# Fitting a nanobody to the quinol monooxygenase YgiN

How does a binder grip a surface where oily side chains lie among charges of both signs? It has to cover the nonpolar parts without stranding a charge or bringing like charges together. That is the problem posed by this largely helical site on YgiN, a quinol monooxygenase from Thermoactinomycetaceae.

The target sequence: MNTHFGMYVKFTSHKGKRDLLVKELLTAAKNLQSIEGCLLYIINSSSSDENTVWVTEVWESPEAHKASLLLEESKAAIERAKNLIISVESIELSTIGGKGL

The starting nanobody: EVQLVESGGGVVQPGGSLRLSCAASGSLADFGIAAWYRQAPGKQRELVALILSSRSTKSADSVKGRFTISRVNAKDTVYLQMNSLRPEDTALYYCYMFKDYLPDYEDYWGQGTLVTVSS

The two are predicted to dock like this:
């Protein structure tokens, strides 16, 4: 039974910068549409914290996730977004399955 | 400040083998990803293979089963074993090392080593 590589990623933005960060993350998600190794990439704004964005990710493998970071479009997105972000935290998961997969 | 020096390139016949080496001037263990890229004349640079600090690997479909990447942290060296070489593997091969530390990253390139597969 095969599992996938999952992540919950918490982005904390600078005050007033969350909407710009969401825009950059949506651009990244659009660029991932053509990437076979990315199975799910969902951007969520926190309902309780105006400076928090959560991203739900599922990848075929940790290697697929790391390969995506090496793309020039991914590096460009990091460069545009890094000044919007105070911190990034992540939780790594073994994704077993579910609706949407 | 990390410098990457590739070696092991050369001219080989189709079906032959080469082993590329990439010596890092700093600690290879600090990099979560090491990789080899290649660029043929007139083409974009493409990822050939990567290896994580866990030793897990991923290779481009065009080289799967033929090329093997490895890393030896004690020697600060990454290798690419290339077997069953084809003329289309002719390219300048670059060593690459990447460390992501969100919200940013750090990366380094070697100067390249030429591989020519003569038909």
């Amino acid at each position: 039974m095969n599992t996938h590589f999952g992540m919950y990623v918490k982005f904390t933005s600078h005050k007033g910068k969350r909407d710009l960060l969401v825009k950059e993350l949506l651009t990244a998600a659009k660029n991932l549409q053509s990437i076979e190794g990315c199975l799910l990439y969902i951007i969520n704004s926190s309902s309780s914290d105006e400076n928090t964005v959560w991203v739900t990710e599922v990848w075929e493998s940790p290697e697929a996730h790391k390969a995506s970071l090496l793309l020039e479009e991914s590096k460009a997105a990091i460069e545009r977004a890094k000044n919007l972000i105070i911190s990034v935290e992540s939780i790594e998961l073994s994704t077993i399955g579910g609706k949407g997969l | 400040e990390v410098q990457l020096v590739e070696s092991g390139g050369g001219v080989v016949q189709p079906g032959g083998s080469l082993r590329l080496s990439c010596a890092a001037s700093g600690s290879l263990a600090d990099f979560g990803i090491a990789a080899w890229y290649r660029q043929a004349p007139g083409k974009q640079r493409e990822l050939v293979a990567l290896i994580l600090s866990s030793r897990s690997t991923k290779s481009a479909d065009s080289v799967k089963g033929r090329f093997t990447i490895s890393r030896v942290n004690a020697k600060d060296t990454v290798y690419l074993q290339m077997n069953s070489l084809r003329p289309e593997d002719t390219a300048l091969y670059y060593c690459y090392m990447f460390k992501d530390y969100l919200p940013d990253y750090e990366d380094y390139w070697g100067q390249g080593t030429l591989v020519t597969v003569s038909s």

Nobody has measured binding here; every structure and outcome is a computed prediction. Residues are numbered sequentially along each chain, not by an antibody scheme.

## K58Y

The binder's Lys58, in CDR2, rests against the target's Glu63 and Ala67. Would the nanobody bind better or worse with tyrosine there? Worse, by prediction, so the starting design remains the running best. This candidate has no reliable placement on the target. Perhaps a rigid ring suits the spot less than a flexible, positive chain.

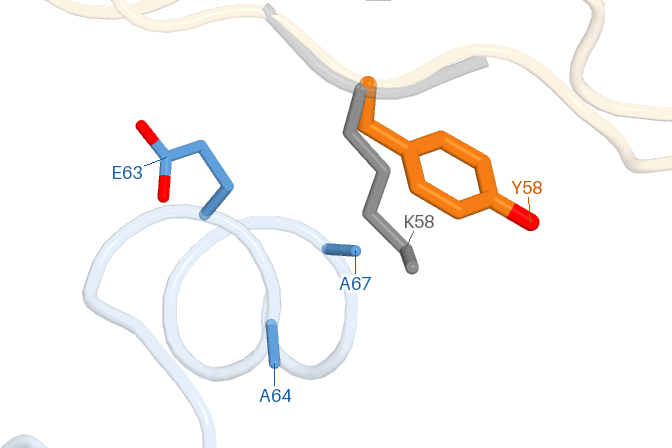
K58Y laid onto the earlier pose near target Glu63, Ala64 and Ala67, with the old side chain gray, the new one orange and target residues blue. The close-ups each come from a single predicted structure, whose polar contacts are dashed; the text follows the consensus of the predictions, so the two can differ.

## G32D

The binder's Gly32, in CDR1, makes no lasting contact. Can aspartate here be regarded as beneficial? Yes, predicted binding improves, and this candidate becomes the running best. Asp32 forms a salt bridge with the target's Lys66, a pairing of opposite charges that probably explains the gain.

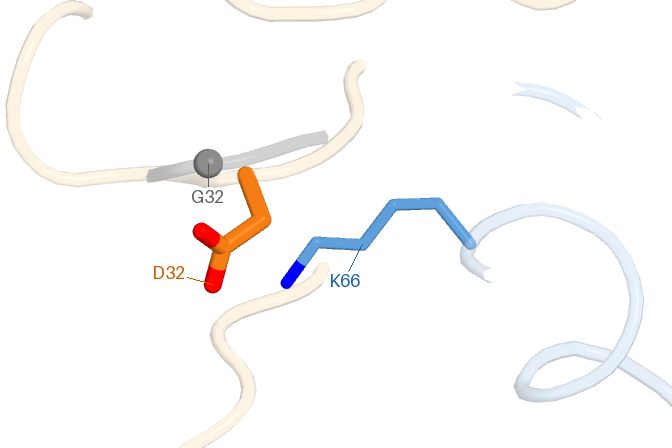
G32D beside target Lys66.

## F98L

In CDR3, the binder's Phe98 lies against the target's Leu69 and Leu70. Is leucine a good idea or a bad one? A bad one: modelled binding drops, and Phe98 stays. Leu98 only grazes those leucines, and although contacts form elsewhere, binder Asp100 loses its salt bridge to target Lys66. The patch seems to need the ring's broad face.

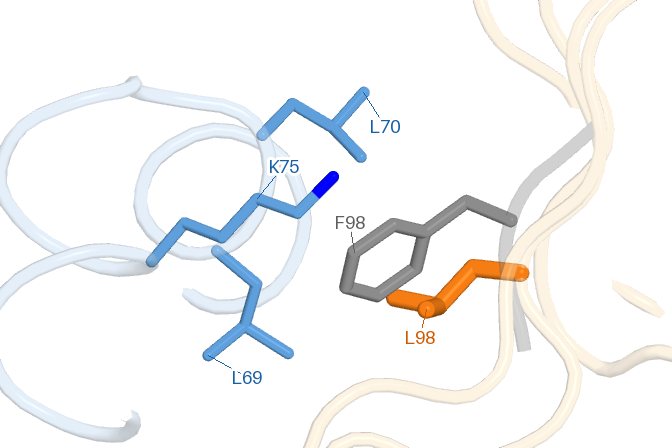
F98L with target Leu69, Leu70 and Lys75.

## L52R

The binder's Leu52, in CDR2, meets the target's Glu63 and Lys66. What does arginine do to recognition? Predicted recognition suffers badly, so the replacement is dropped. No trustworthy pose emerges. Arginine could in principle pair with Glu63, but it may be repelled by Lys66 while giving up nonpolar packing.

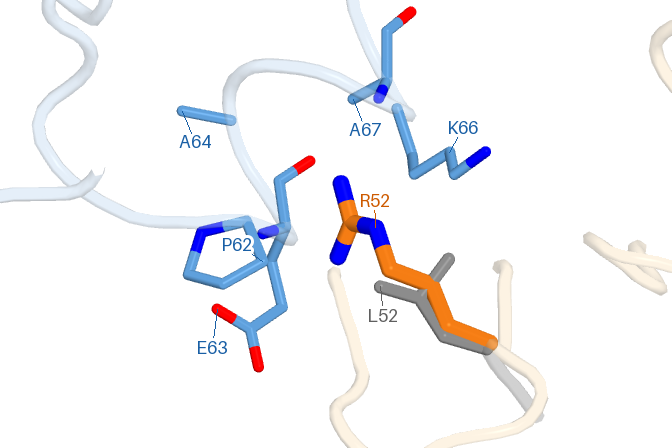
L52R laid onto the earlier pose near target Glu63, Lys66 and Ala67.

## Y96I

The binder's Tyr96, in CDR3, covers the target's Leu70 and hydrogen-bonds to its Lys75. Would isolouted packing by a smaller side chain, isoleucine, bind better or worse? Far worse, the prediction says, and Tyr96 stays. The complex has no dependable arrangement. Isoleucine lacks both the ring and the hydroxyl, and either loss could matter.

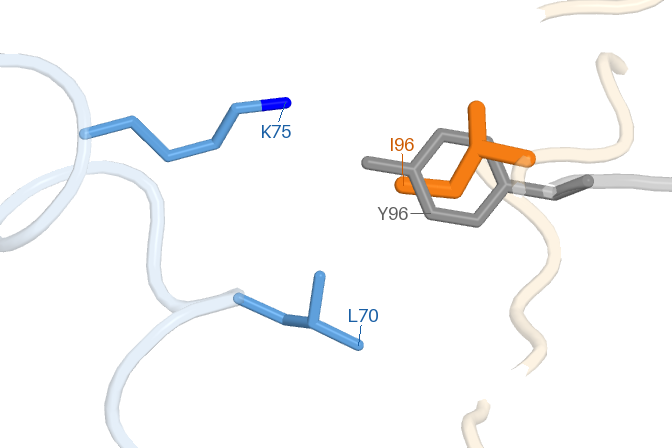
Y96I with target Leu70 and Lys75.

## Y101L and P103W

In the binder's CDR3, Tyr101 has no regular partner, while Pro103 touches the target's Lys82 and Ile85. Are leucine at 101 and tryptophan at 103 beneficial together? Yes, computed binding improves, and both enter the running best.

Leu101 has no regular partner either, but Trp103 nestles among the target's Phe11, Leu25, Ala77, Ile78 and Ala81. Binder Leu102 gains target Glu89 and Ser90, and binder Asp104 no longer crowds the like charge of target Glu79. Burying a large ring is a plausible reason, though neither replacement is tested alone.

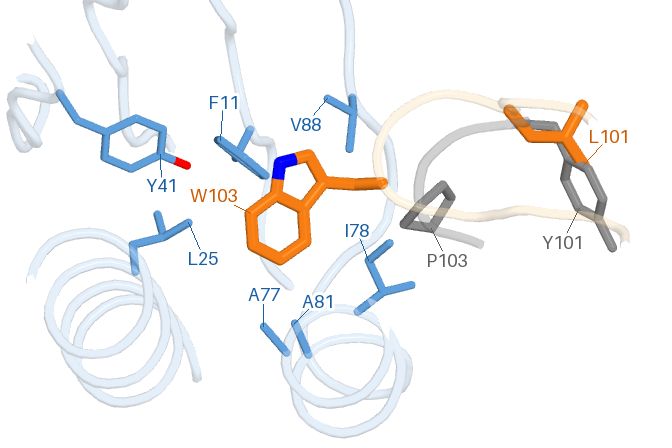
Y101L and P103W, with target residues including Phe11, Leu25, Ala77, Ile78 and Ala81.

## F98M

The binder's Phe98 now touches the target's Lys75 as well as Leu69 and Leu70. Methionine: good idea or bad? Bad, as expected affinity falls, and the running best stands. Met98 keeps the leucines but misses Lys75, suggesting that a slender chain covers less than the ring.

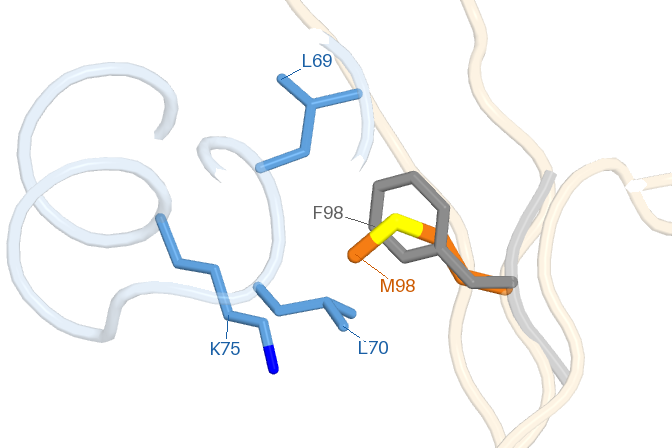
F98M with target Leu69, Leu70 and Lys75.

## F98I

How does recognition change if binder Phe98, on those same target residues, becomes isoleucine? It suffers greatly in the model, and phenylalanine is kept. Ile98 reaches only the target's Leu69. A short chain that branches near the backbone probably cannot span the patch.

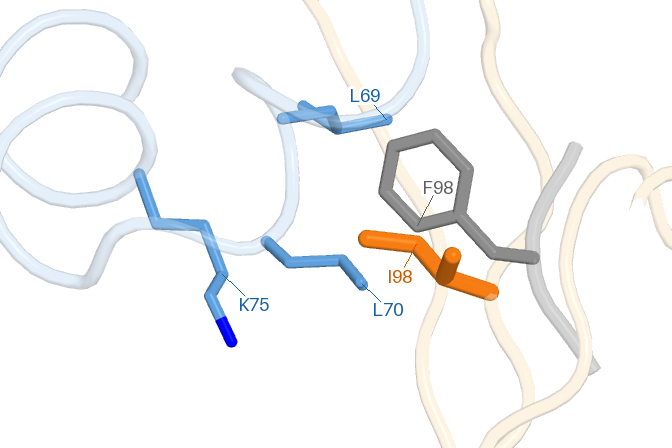
F98I with target Leu69, Leu70 and Lys75.

## D100K

The binder's Asp100, in CDR3, pairs with the target's Lys66 and leans on its Leu69. Would lysine bind better or worse? Much worse, by computation, so Asp100 remains. Lys100 keeps Leu69 but loses the salt bridge, and binder Leu102 and Trp103 shed some contacts. A positive charge near Lys66 likely unsettles the loop.

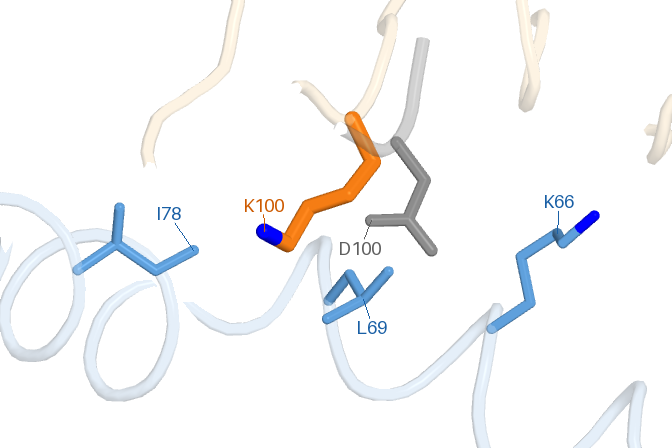
D100K with target Lys66, Leu69 and Ile78.

## L52F

Binder Leu52 still sits against the target's Glu63 and Lys66. Can phenylalanine be counted as beneficial? Yes, modelled binding strengthens, giving a new running best. Phe52 holds those contacts and adds target Ala67, while binder Asp100 now also packs against Lys66. The ring apparently covers more of the helix without bringing a charge, as arginine does.

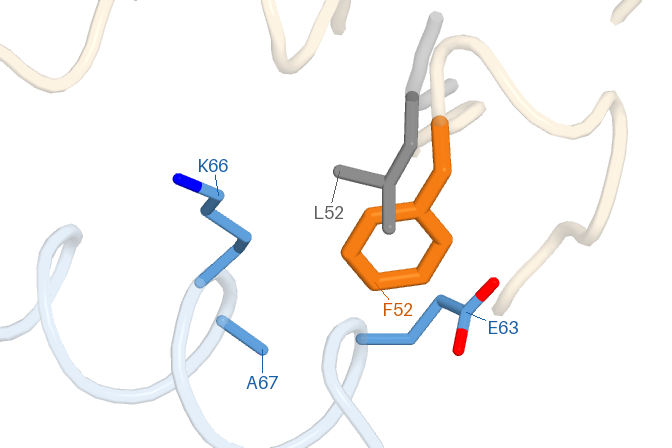
L52F with target Glu63, Lys66 and Ala67.

## D32G

Binder Asp32 lies along the target's Lys66 and pairs with its charge. Is a return to glycine a good idea? No, predicted affinity drops sharply, and Asp32 is retained. Gly32 hardly meets Lys66, and binder Trp103 trades target Ala77 for Ile85 and Val88. This supports the inference that the salt bridge anchors CDR1.

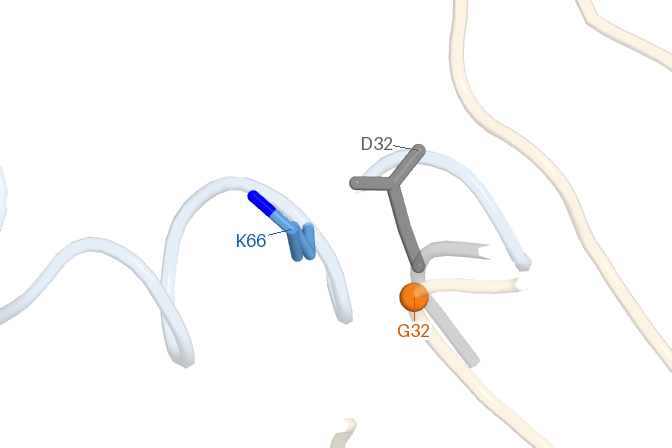
D32G beside target Lys66.

## F98D

What happens to recognition when aspartate replaces binder Phe98 over the target's Leu69, Leu70 and Lys75? It is predicted to suffer severely, and the candidate is set aside. Asp98 finds no stable partner and the pose shifts, with binder Arg45 pairing with target Glu72 while binder Asp32 and Ile33 lose their packing on target Lys66. A small, charged group seems ill suited to covering leucines.

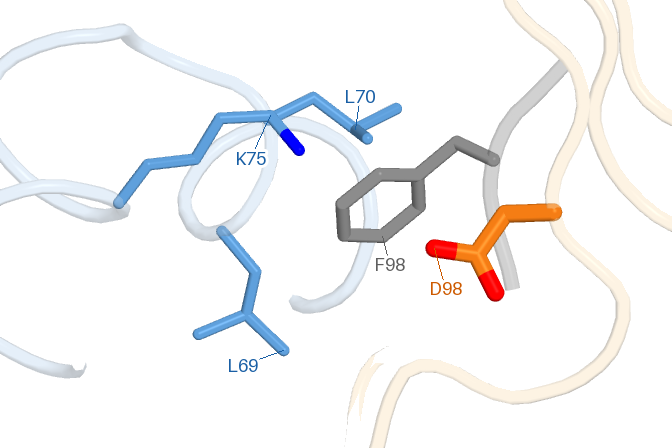
F98D with target Leu69, Leu70 and Lys75.

## R55E

The binder's Arg55, in CDR2, has no consistent contact. Would glutamate bind better or worse? Neither: computed binding is similar, and the running best keeps arginine. Glu55 also stays clear of the target, which presumably makes the charge reversal harmless.

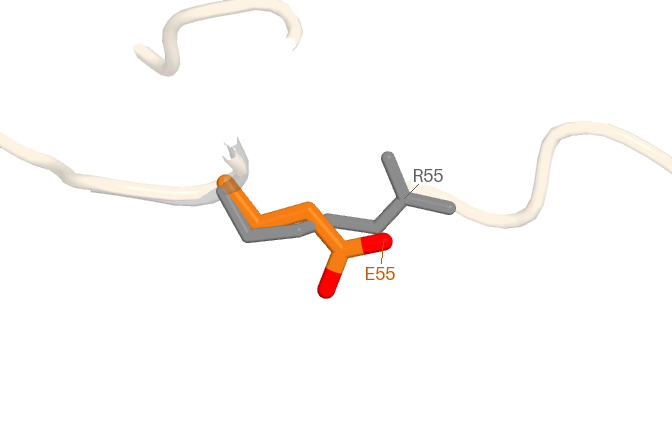
R55E, with no target residue near enough to draw.

## K58R

In the running best, binder Lys58 no longer holds a steady contact. Is arginine beneficial? No, it looks inconsequential for predicted binding, and lysine stays. Arg58 merely brushes the target's Glu63, Ala64 and Ala67. Unlike tyrosine, it preserves charge and flexibility, which may be why it is tolerated.

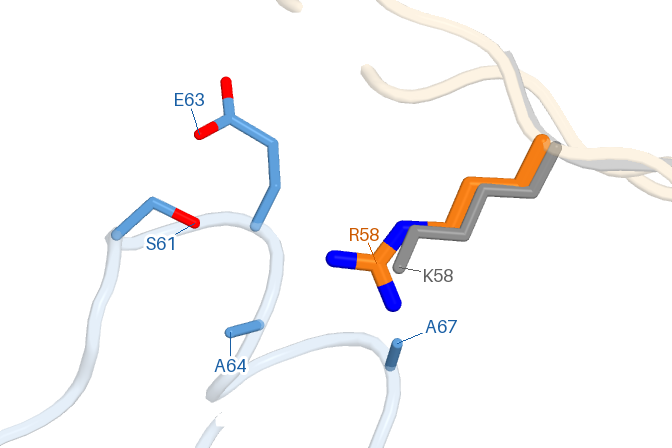
K58R near target Ser61, Glu63, Ala64 and Ala67.

## D32E and S54D

Binder Asp32 pairs with the target's Lys66, and binder Ser54, in CDR2, hydrogen-bonds to the target's Glu63. Are glutamate at 32 and aspartate at 54 a good idea? No, expected binding falls steeply, and neither is kept. Glu32 scarcely reaches Lys66, Asp54 sets a negative charge beside Glu63, and binder Asp100 loses its bridge to Lys66. Lost pairing and repulsion could both contribute; their shares cannot be separated.

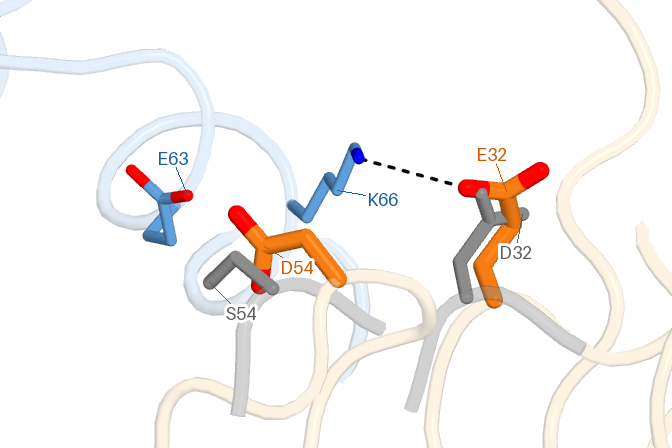
D32E and S54D with target Glu63 and Lys66.

## Y105N

The binder's Tyr105, in CDR3, lies against the target's Lys75 and Ile78 and hydrogen-bonds to its Glu79. How does asparagine affect recognition? Modelled recognition weakens, so tyrosine stays. Asn105 only skims target Leu69 and Ile78. It is probably too short to supply either the packing or the hydrogen bond.

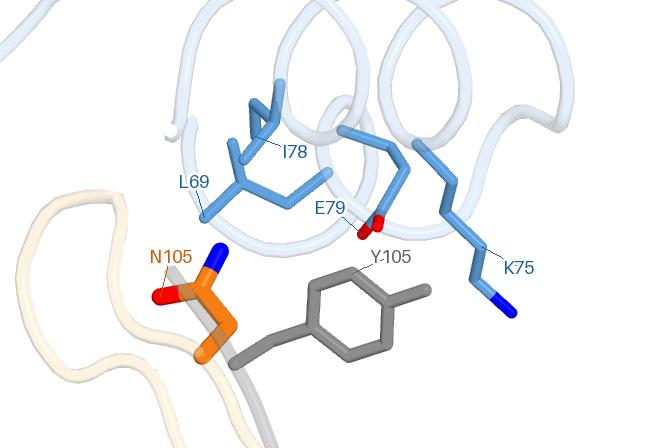
Y105N with target Leu69, Lys75, Ile78 and Glu79.

## What the target asks of a binder

The best design overall carries G32D, L52F, Y101L and P103W. It is predicted to bind far better than the starting nanobody, with a confidently modelled interface.

Its sequence: EVQLVESGGGVVQPGGSLRLSCAASGSLADFDIAAWYRQAPGKQRELVALIFSSRSTKSADSVKGRFTISRVNAKDTVYLQMNSLRPEDTALYYCYMFKDLLWDYEDYWGQGTLVTVSS

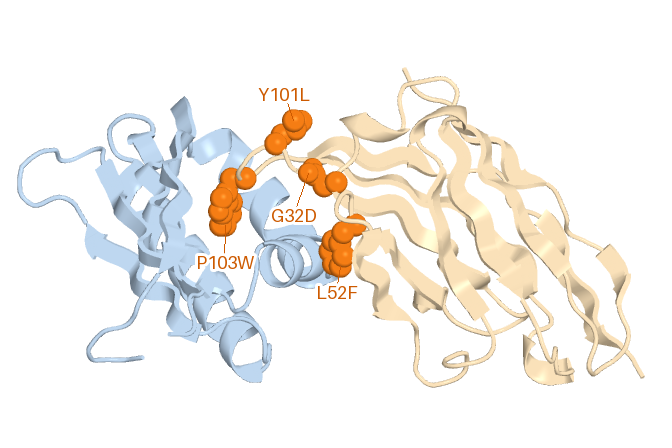
The final complex, with the target pale blue, the binder pale orange and the side chains that differ from the start as orange spheres.

The predictions favor aromatic rings at the binder's main packing positions: Phe52 over target Glu63, Lys66 and Ala67, Tyr96 and Phe98 on the patch formed by target Leu69, Leu70 and Lys75, and Tyr105 along target Lys75, Ile78 and Glu79. They also favor Trp103, seen only together with Leu101, in the nonpolar hollow around target Phe11 and Ile78.

Around these rings, they favor matched polar partners, above all binder Asp32 and Asp100 beside target Lys66. The final model also pairs binder Ser54 with target Glu63, binder Asp104 with target Lys82, and binder Asp107 with target Lys75.

They disfavor non-aromatic replacements at binder positions 96, 98 and 105, positive charge at 52 or 100, tyrosine at 58, and the combination of Glu32 with Asp54. Binder position 55 tolerates a charge reversal, and position 58 accepts either lysine or arginine.